Side-chain replacements in a nanobody against Acetobacter single-stranded DNA-binding protein

The target is the single-stranded DNA-binding protein of Acetobacter, or possibly one domain of it.

Target sequence: MPSVHVLTGHIGKNPEVHTFESGKQKASFSVAVNAGYMKDGEWQDETDWHDVVTFSPELIEKLTANPVKGRLVQVTGPLKPRKYTKQGESSPRTSWETIAFSRASVVFLGGKNTENDGGDNAG

Starting nanobody: QVQLVESGGGSVQAGGSLRLSCAASGYTFDTGDYAWFRQAPGKGDERVAVILLVLGRTNYADSVKGRFTISQDNAKNTVYLQMNSLKPEDTALYYCASKEATPSSRSYSNWGQGTQVTVSS

The site combines a strand surface, including target H10, A32 and W49, with the acidic stretch from target E42 to D48. The nanobody meets it with all three CDRs and some framework. Numbering is sequential along each chain and follows no antibody scheme. All structures and changes in binding described here are computed, and none is measured at the bench. Each mutant is compared with the template, the best design up to that point.

1. R57A with N59L, both in CDR2, is predicted to impair binding. R57 only grazes the target, but N59 lies against target D45 and hydrogen-bonds to the backbone of target W43, which leucine's side chain cannot do. The mutant has no reliable pose, and the template stays.

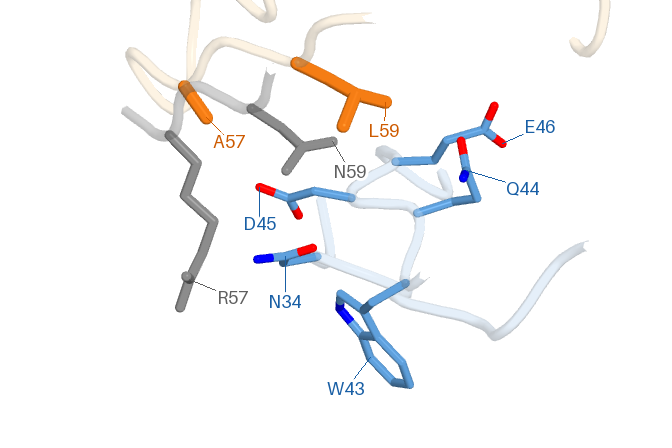
N59L and R57A near target N34, W43 and D45, with old side chains gray, new ones orange and target residues blue. Dashes in these pictures mark polar contacts in a single prediction; the description keeps to bonds found in a majority of the models.

2. G32L in CDR1 and L55T in CDR2 are together predicted to be damaging. G32 has no stable contact, while L55 rests on target H10, A32, N34 and T47. Threonine may be too short to cover that patch, or leucine may crowd CDR1; the model finds no dependable pose to tell us which.

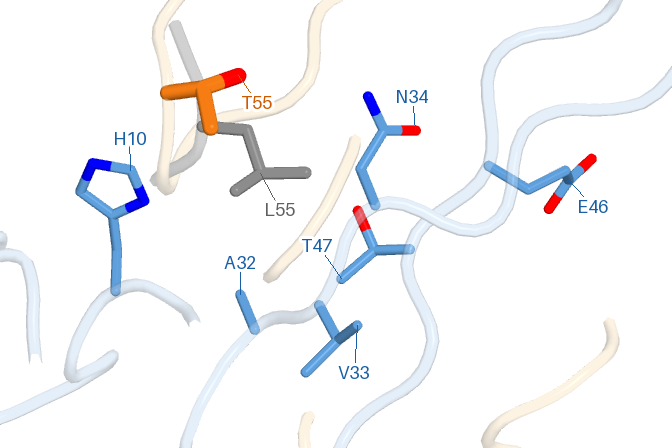
L55T, laid onto the template's pose, near target H10, A32, N34 and T47.

3. Combining G32T with V54S is predicted to weaken binding. V54 in CDR2 sits against target H10, G12, A32 and W49, a largely nonpolar surface that probably suits serine poorly. The docking becomes uncertain, and the lost glycine could also contribute.

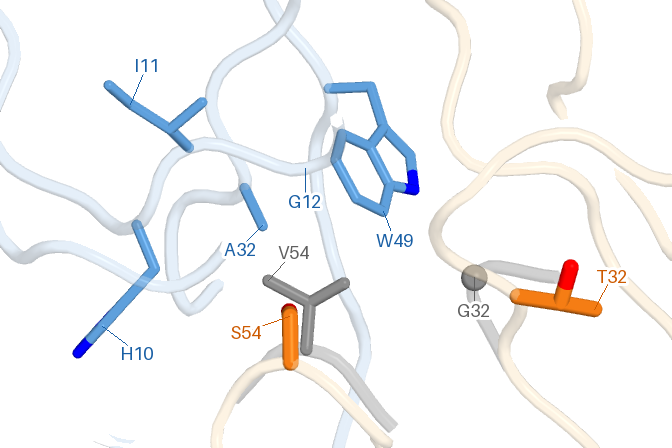
V54S and G32T, laid onto the template's pose, near target H10, G12, A32 and W49.

4. For N59F with E100V, the prediction is impaired binding. E100 in CDR3 merely brushes target W49, so the likelier cost is the amide of N59 and its bond to the target backbone. No convincing complex emerges to check this.

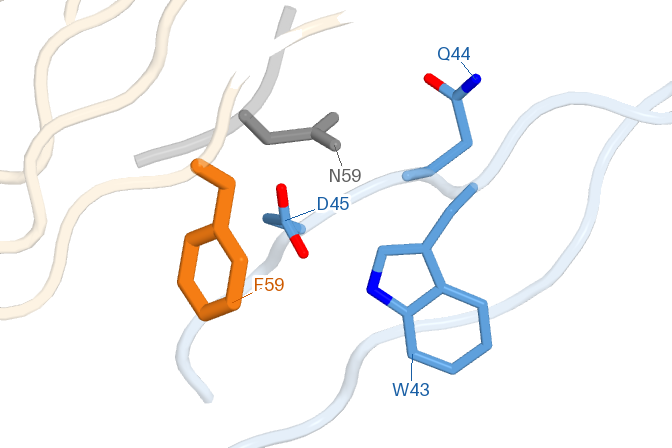
N59F beside target W43, Q44 and D45.

5. D33N with L52I is predicted to be damaging. D33 in CDR1 hydrogen-bonds to target T47, and L52 in CDR2 leans on target D45 and E46. Both replacements are conservative, yet the pose becomes unreliable, suggesting that the charge of one or the branching of the other matters.

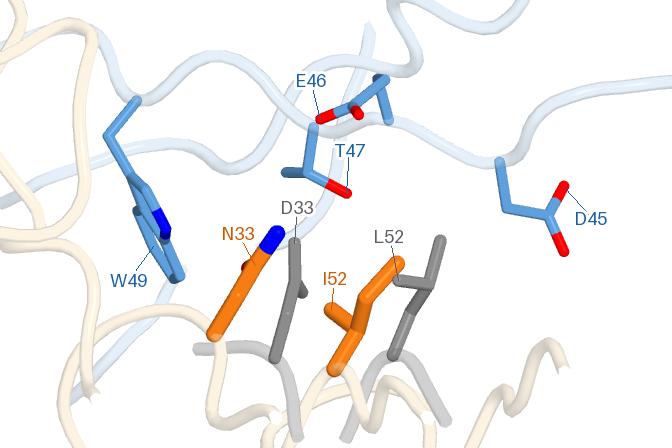
L52I and D33N near target D45, E46, T47 and W49.

6. A101P with R106K, both in CDR3, is predicted to improve binding. Proline stays against target W49, as alanine did, and may stiffen the loop. Lysine gives up arginine's salt bridge to target D48, so that bridge appears dispensable. Elsewhere, binder N59 gains a hydrogen bond to the backbone of target D45, binder K65 pairs with target E42, and binder V54 leaves target G12. This mutant becomes the template.

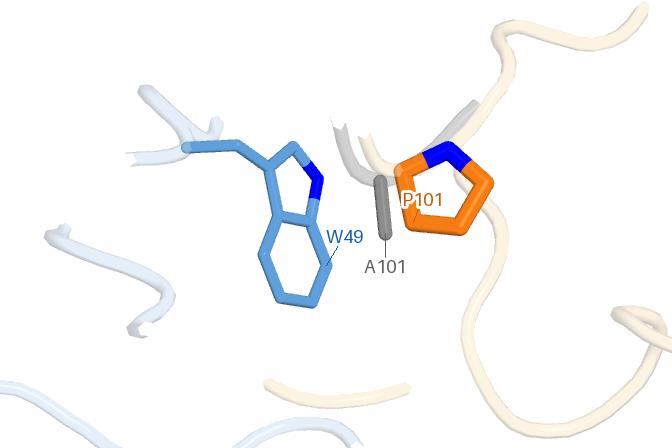
A101P beside target W49.

7. T31D in CDR1 with P103H in CDR3 is predicted to be advantageous. T31 lay against target G12, whereas aspartate forms a salt bridge with target K13. Histidine only skims target W49, H50 and D51, where proline sat snugly, and also brushes target W96. Binder R47 picks up hydrogen bonds to target Q44 and the D45 backbone, while the bridge from binder K65 disappears. The new charge pair is a plausible cause, though not an isolated one. Both replacements are carried forward.

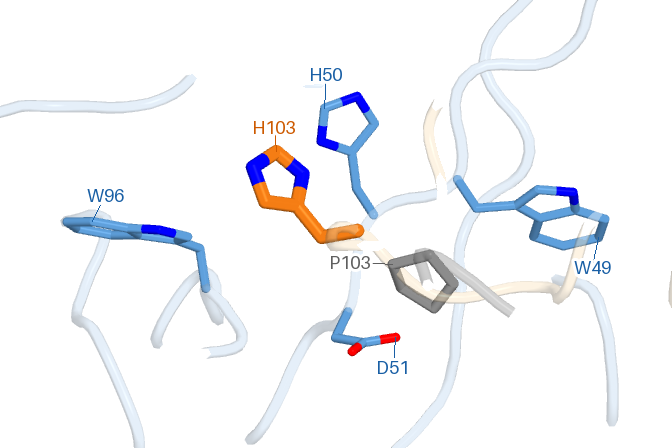
P103H near target W49, H50, D51 and W96.

8. D31Q with E100F is predicted to impair binding. Glutamine still touches target K13 but cannot form the salt bridge, and phenylalanine makes no more of target W49 than glutamate did. Binder P101 and H103 gain contacts with target S30 and S95, respectively, without making up the deficit. This fits a useful negative charge at binder position 31, and the template stays.

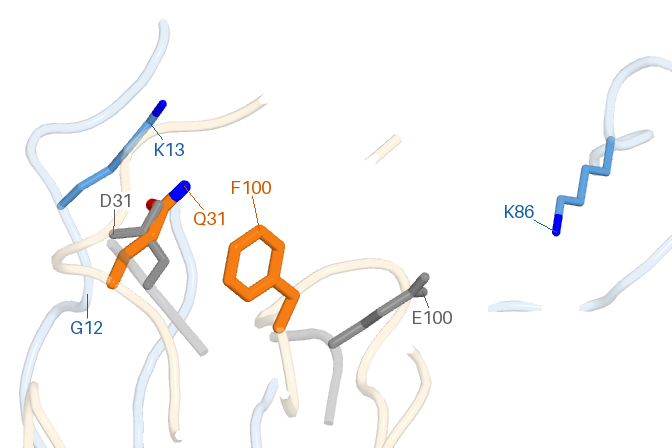
D31Q and E100F with target G12, K13 and K86.

9. K99R with the reversion H103P is predicted to be severely damaging. K99 in CDR3 forms a salt bridge with target E46, hydrogen-bonds to the backbone of target T47 and lies against target W49; H103 makes only light contact. A bulkier charged group may fit that niche badly, but the mutant has no trustworthy pose.

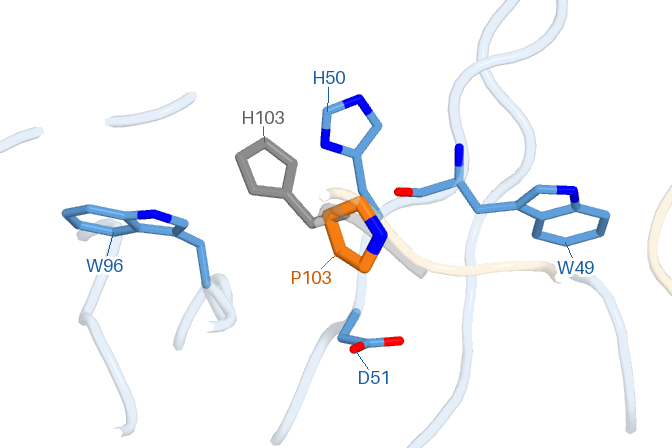
H103P near target W49, H50, D51 and W96.

10. With N59M and P101Q, predicted binding falls sharply. Methionine cannot reproduce asparagine's hydrogen bond to the backbone of target D45, and glutamine puts a flexible polar chain where proline meets target W49. Either could explain why the model no longer settles on a complex.

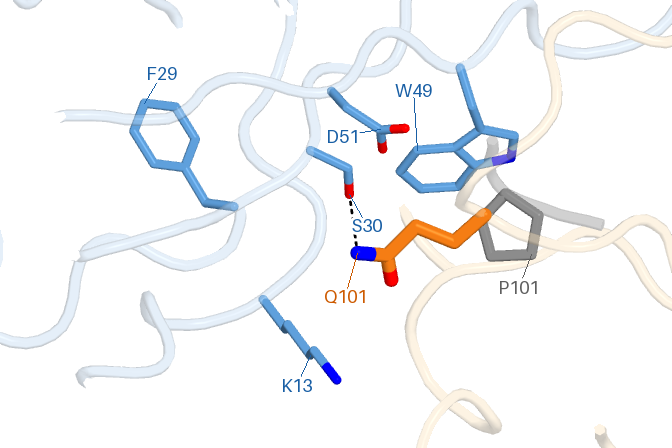
P101Q near target K13, S30, W49 and D51.

11. V50Y in CDR2 is predicted to improve binding greatly. Valine scarcely reaches target D45. Tyrosine lays its ring against target D45 and E46 and hydrogen-bonds to target T47, apparently filling unused space with a group suited to a polar edge. Its neighbors adjust: binder L52 moves from target D45 to A32, and binder D33 exchanges its hydrogen bond to target T47 for one to W49, though it now lies near the like-charged target E46. This mutant becomes the template.

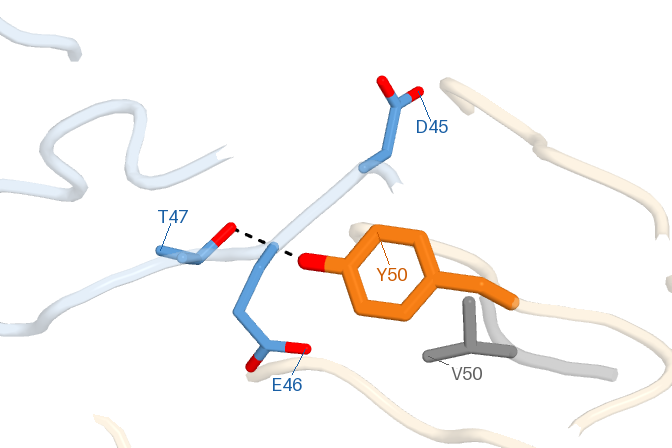
V50Y beside target D45, E46 and T47.

12. L55F with S104G is predicted to impair binding substantially. Phenylalanine keeps leucine's contact with target H10 and adds target G70, but binder L52 loses target A32. In CDR3, glycine drops serine's hydrogen bond to the backbone of target W96 and just grazes target W49. The lost bond and a looser loop may be responsible, as may the larger ring.

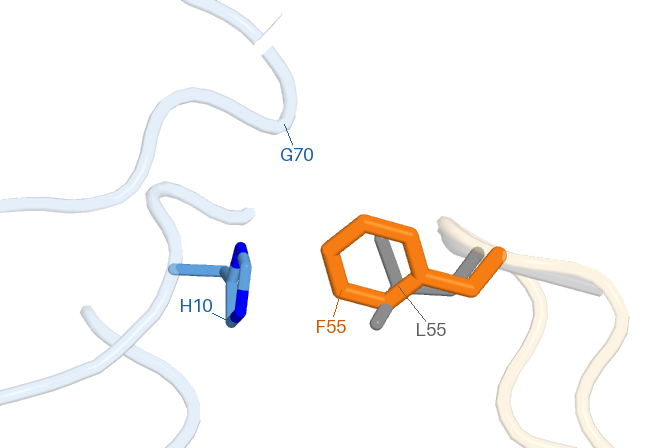
L55F beside target H10 and G70.

13. K99R alone is predicted to be strongly damaging. Arginine keeps both the salt bridge to target E46 and the bond to the target T47 backbone, so the local contacts do not explain the result. Further off, binder V54 loses target G12 and binder R57 loses a hydrogen bond to target N34, hinting that the larger group shifts CDR2. This replacement could account for much of the loss in mutant 9.

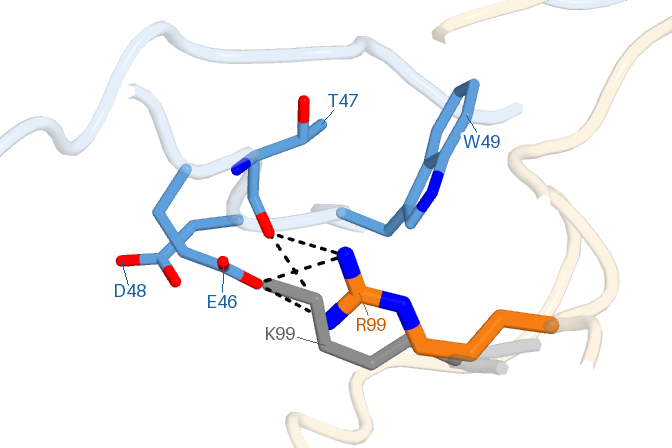
K99R among target E46, T47, D48 and W49.

14. Y27A with Y50H is predicted to weaken binding. Position 27 in CDR1 has no lasting target contact either way. Histidine at 50 barely reaches target D45, losing tyrosine's packing and its hydrogen bond to target T47. The shorter ring is the likely cause, although Y27 may support the fold of CDR1.

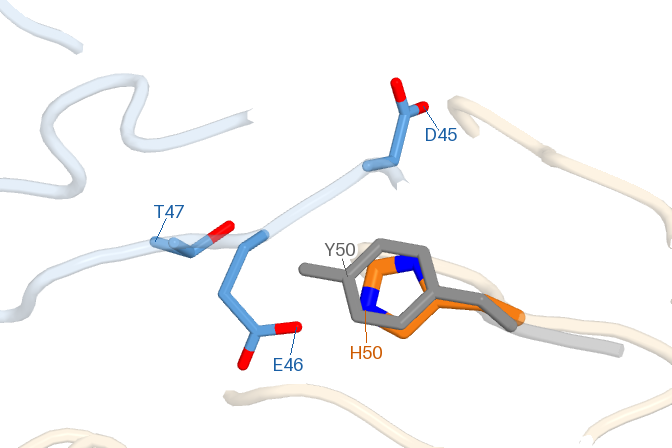
Y50H beside target D45, E46 and T47.

15. T58Y with P101Y is predicted to be damaging. Position 58 in CDR2 remains at the fringe of target D45. Tyrosine at 101 keeps target W49 and extends to target K13 and S30, yet binder L52 comes away from target A32. The wider contact may come at the cost of proline's rigidity or the seating of CDR2.

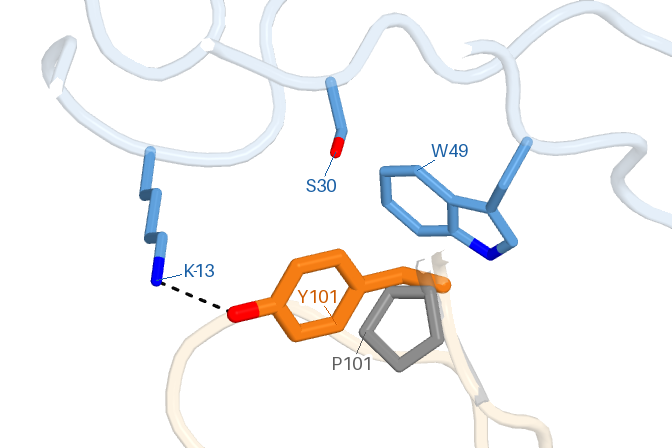
P101Y near target K13, S30 and W49.

16. G32A with L52Y is predicted to impair binding severely. G32 lightly touches target W49, and L52 now nestles against target A32 and W49. Both replacements add volume around the same tryptophan, so crowding is a reasonable guess, though no reliable pose is found.

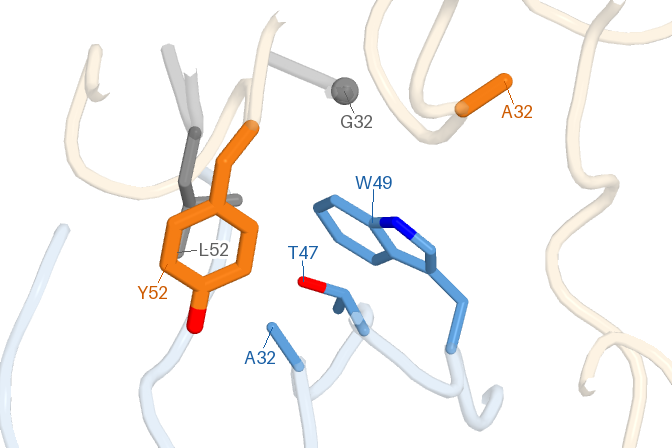
L52Y and G32A near target A32, T47 and W49.

17. For L52K with N59F, the model predicts a large loss of binding. Lysine brings a charge to the nonpolar patch at target A32 and W49, while phenylalanine removes the amide that bonds to the backbone of target D45. The docking is too uncertain to separate the two.

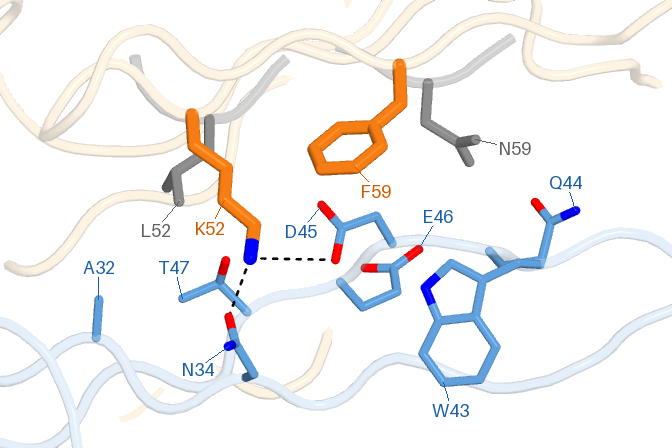
L52K and N59F near target A32, N34, D45 and T47.

18. Y50Q with L52F is predicted to be highly damaging. Glutamine lacks the ring that covers target D45 and E46, and phenylalanine may be too broad for leucine's place against target A32 and W49. No credible pose remains, and the template stays.

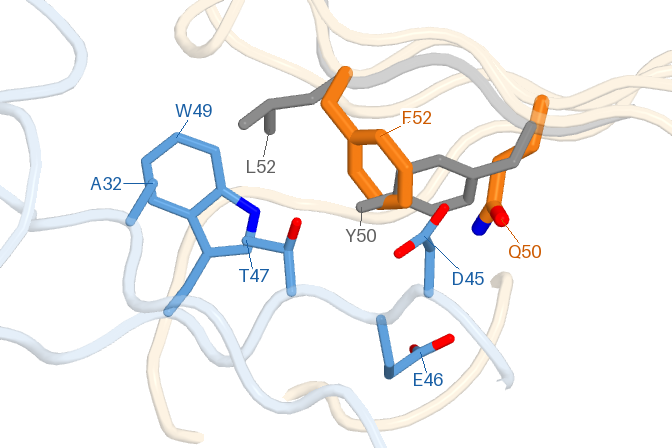
L52F and Y50Q near target A32, D45, E46, T47 and W49.

The best design is mutant 11, carrying T31D, V50Y, A101P, P103H and R106K. It is predicted to bind far better than the starting nanobody, and its interface is modelled with confidence.

Final nanobody: QVQLVESGGGSVQAGGSLRLSCAASGYTFDDGDYAWFRQAPGKGDERVAYILLVLGRTNYADSVKGRFTISQDNAKNTVYLQMNSLKPEDTALYYCASKEPTHSSKSYSNWGQGTQVTVSS

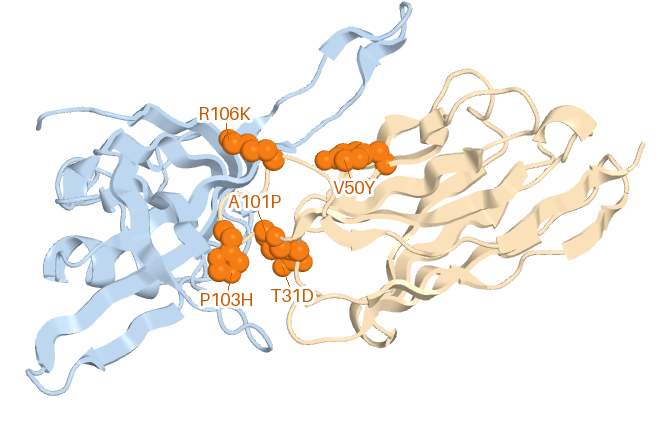
The final complex, with the target pale blue, the binder pale orange and side chains that differ from the start as orange spheres.

The predictions favor a binder that grips target D45, E46 and T47 with well-fitted polar groups. The clearest preferences, each seen in a single replacement, are tyrosine over valine at binder position 50 and lysine over arginine at 99. Binder R47 and Y108 also engage target E46 in the final model. Asparagine at 59 bonds to the target backbone, and every hydrophobic substitute fares worse, though always alongside a second replacement.

Around target W49, A32, G12 and H10, the predictions favor moderate nonpolar side chains, namely binder L52, V54, L55 and P101, with glycine kept at 32. At the edge, binder S104 supplies a hydrogen bond to the backbone of target W96, and binder H103 ends up against target Y84. Aspartate at 31 may help near target K13, but that salt bridge is absent from the final model. The changes to avoid are bulky or charged residues at 52, the loss of polar anchors, and large rings that add contact in one place while loosening the fit in another.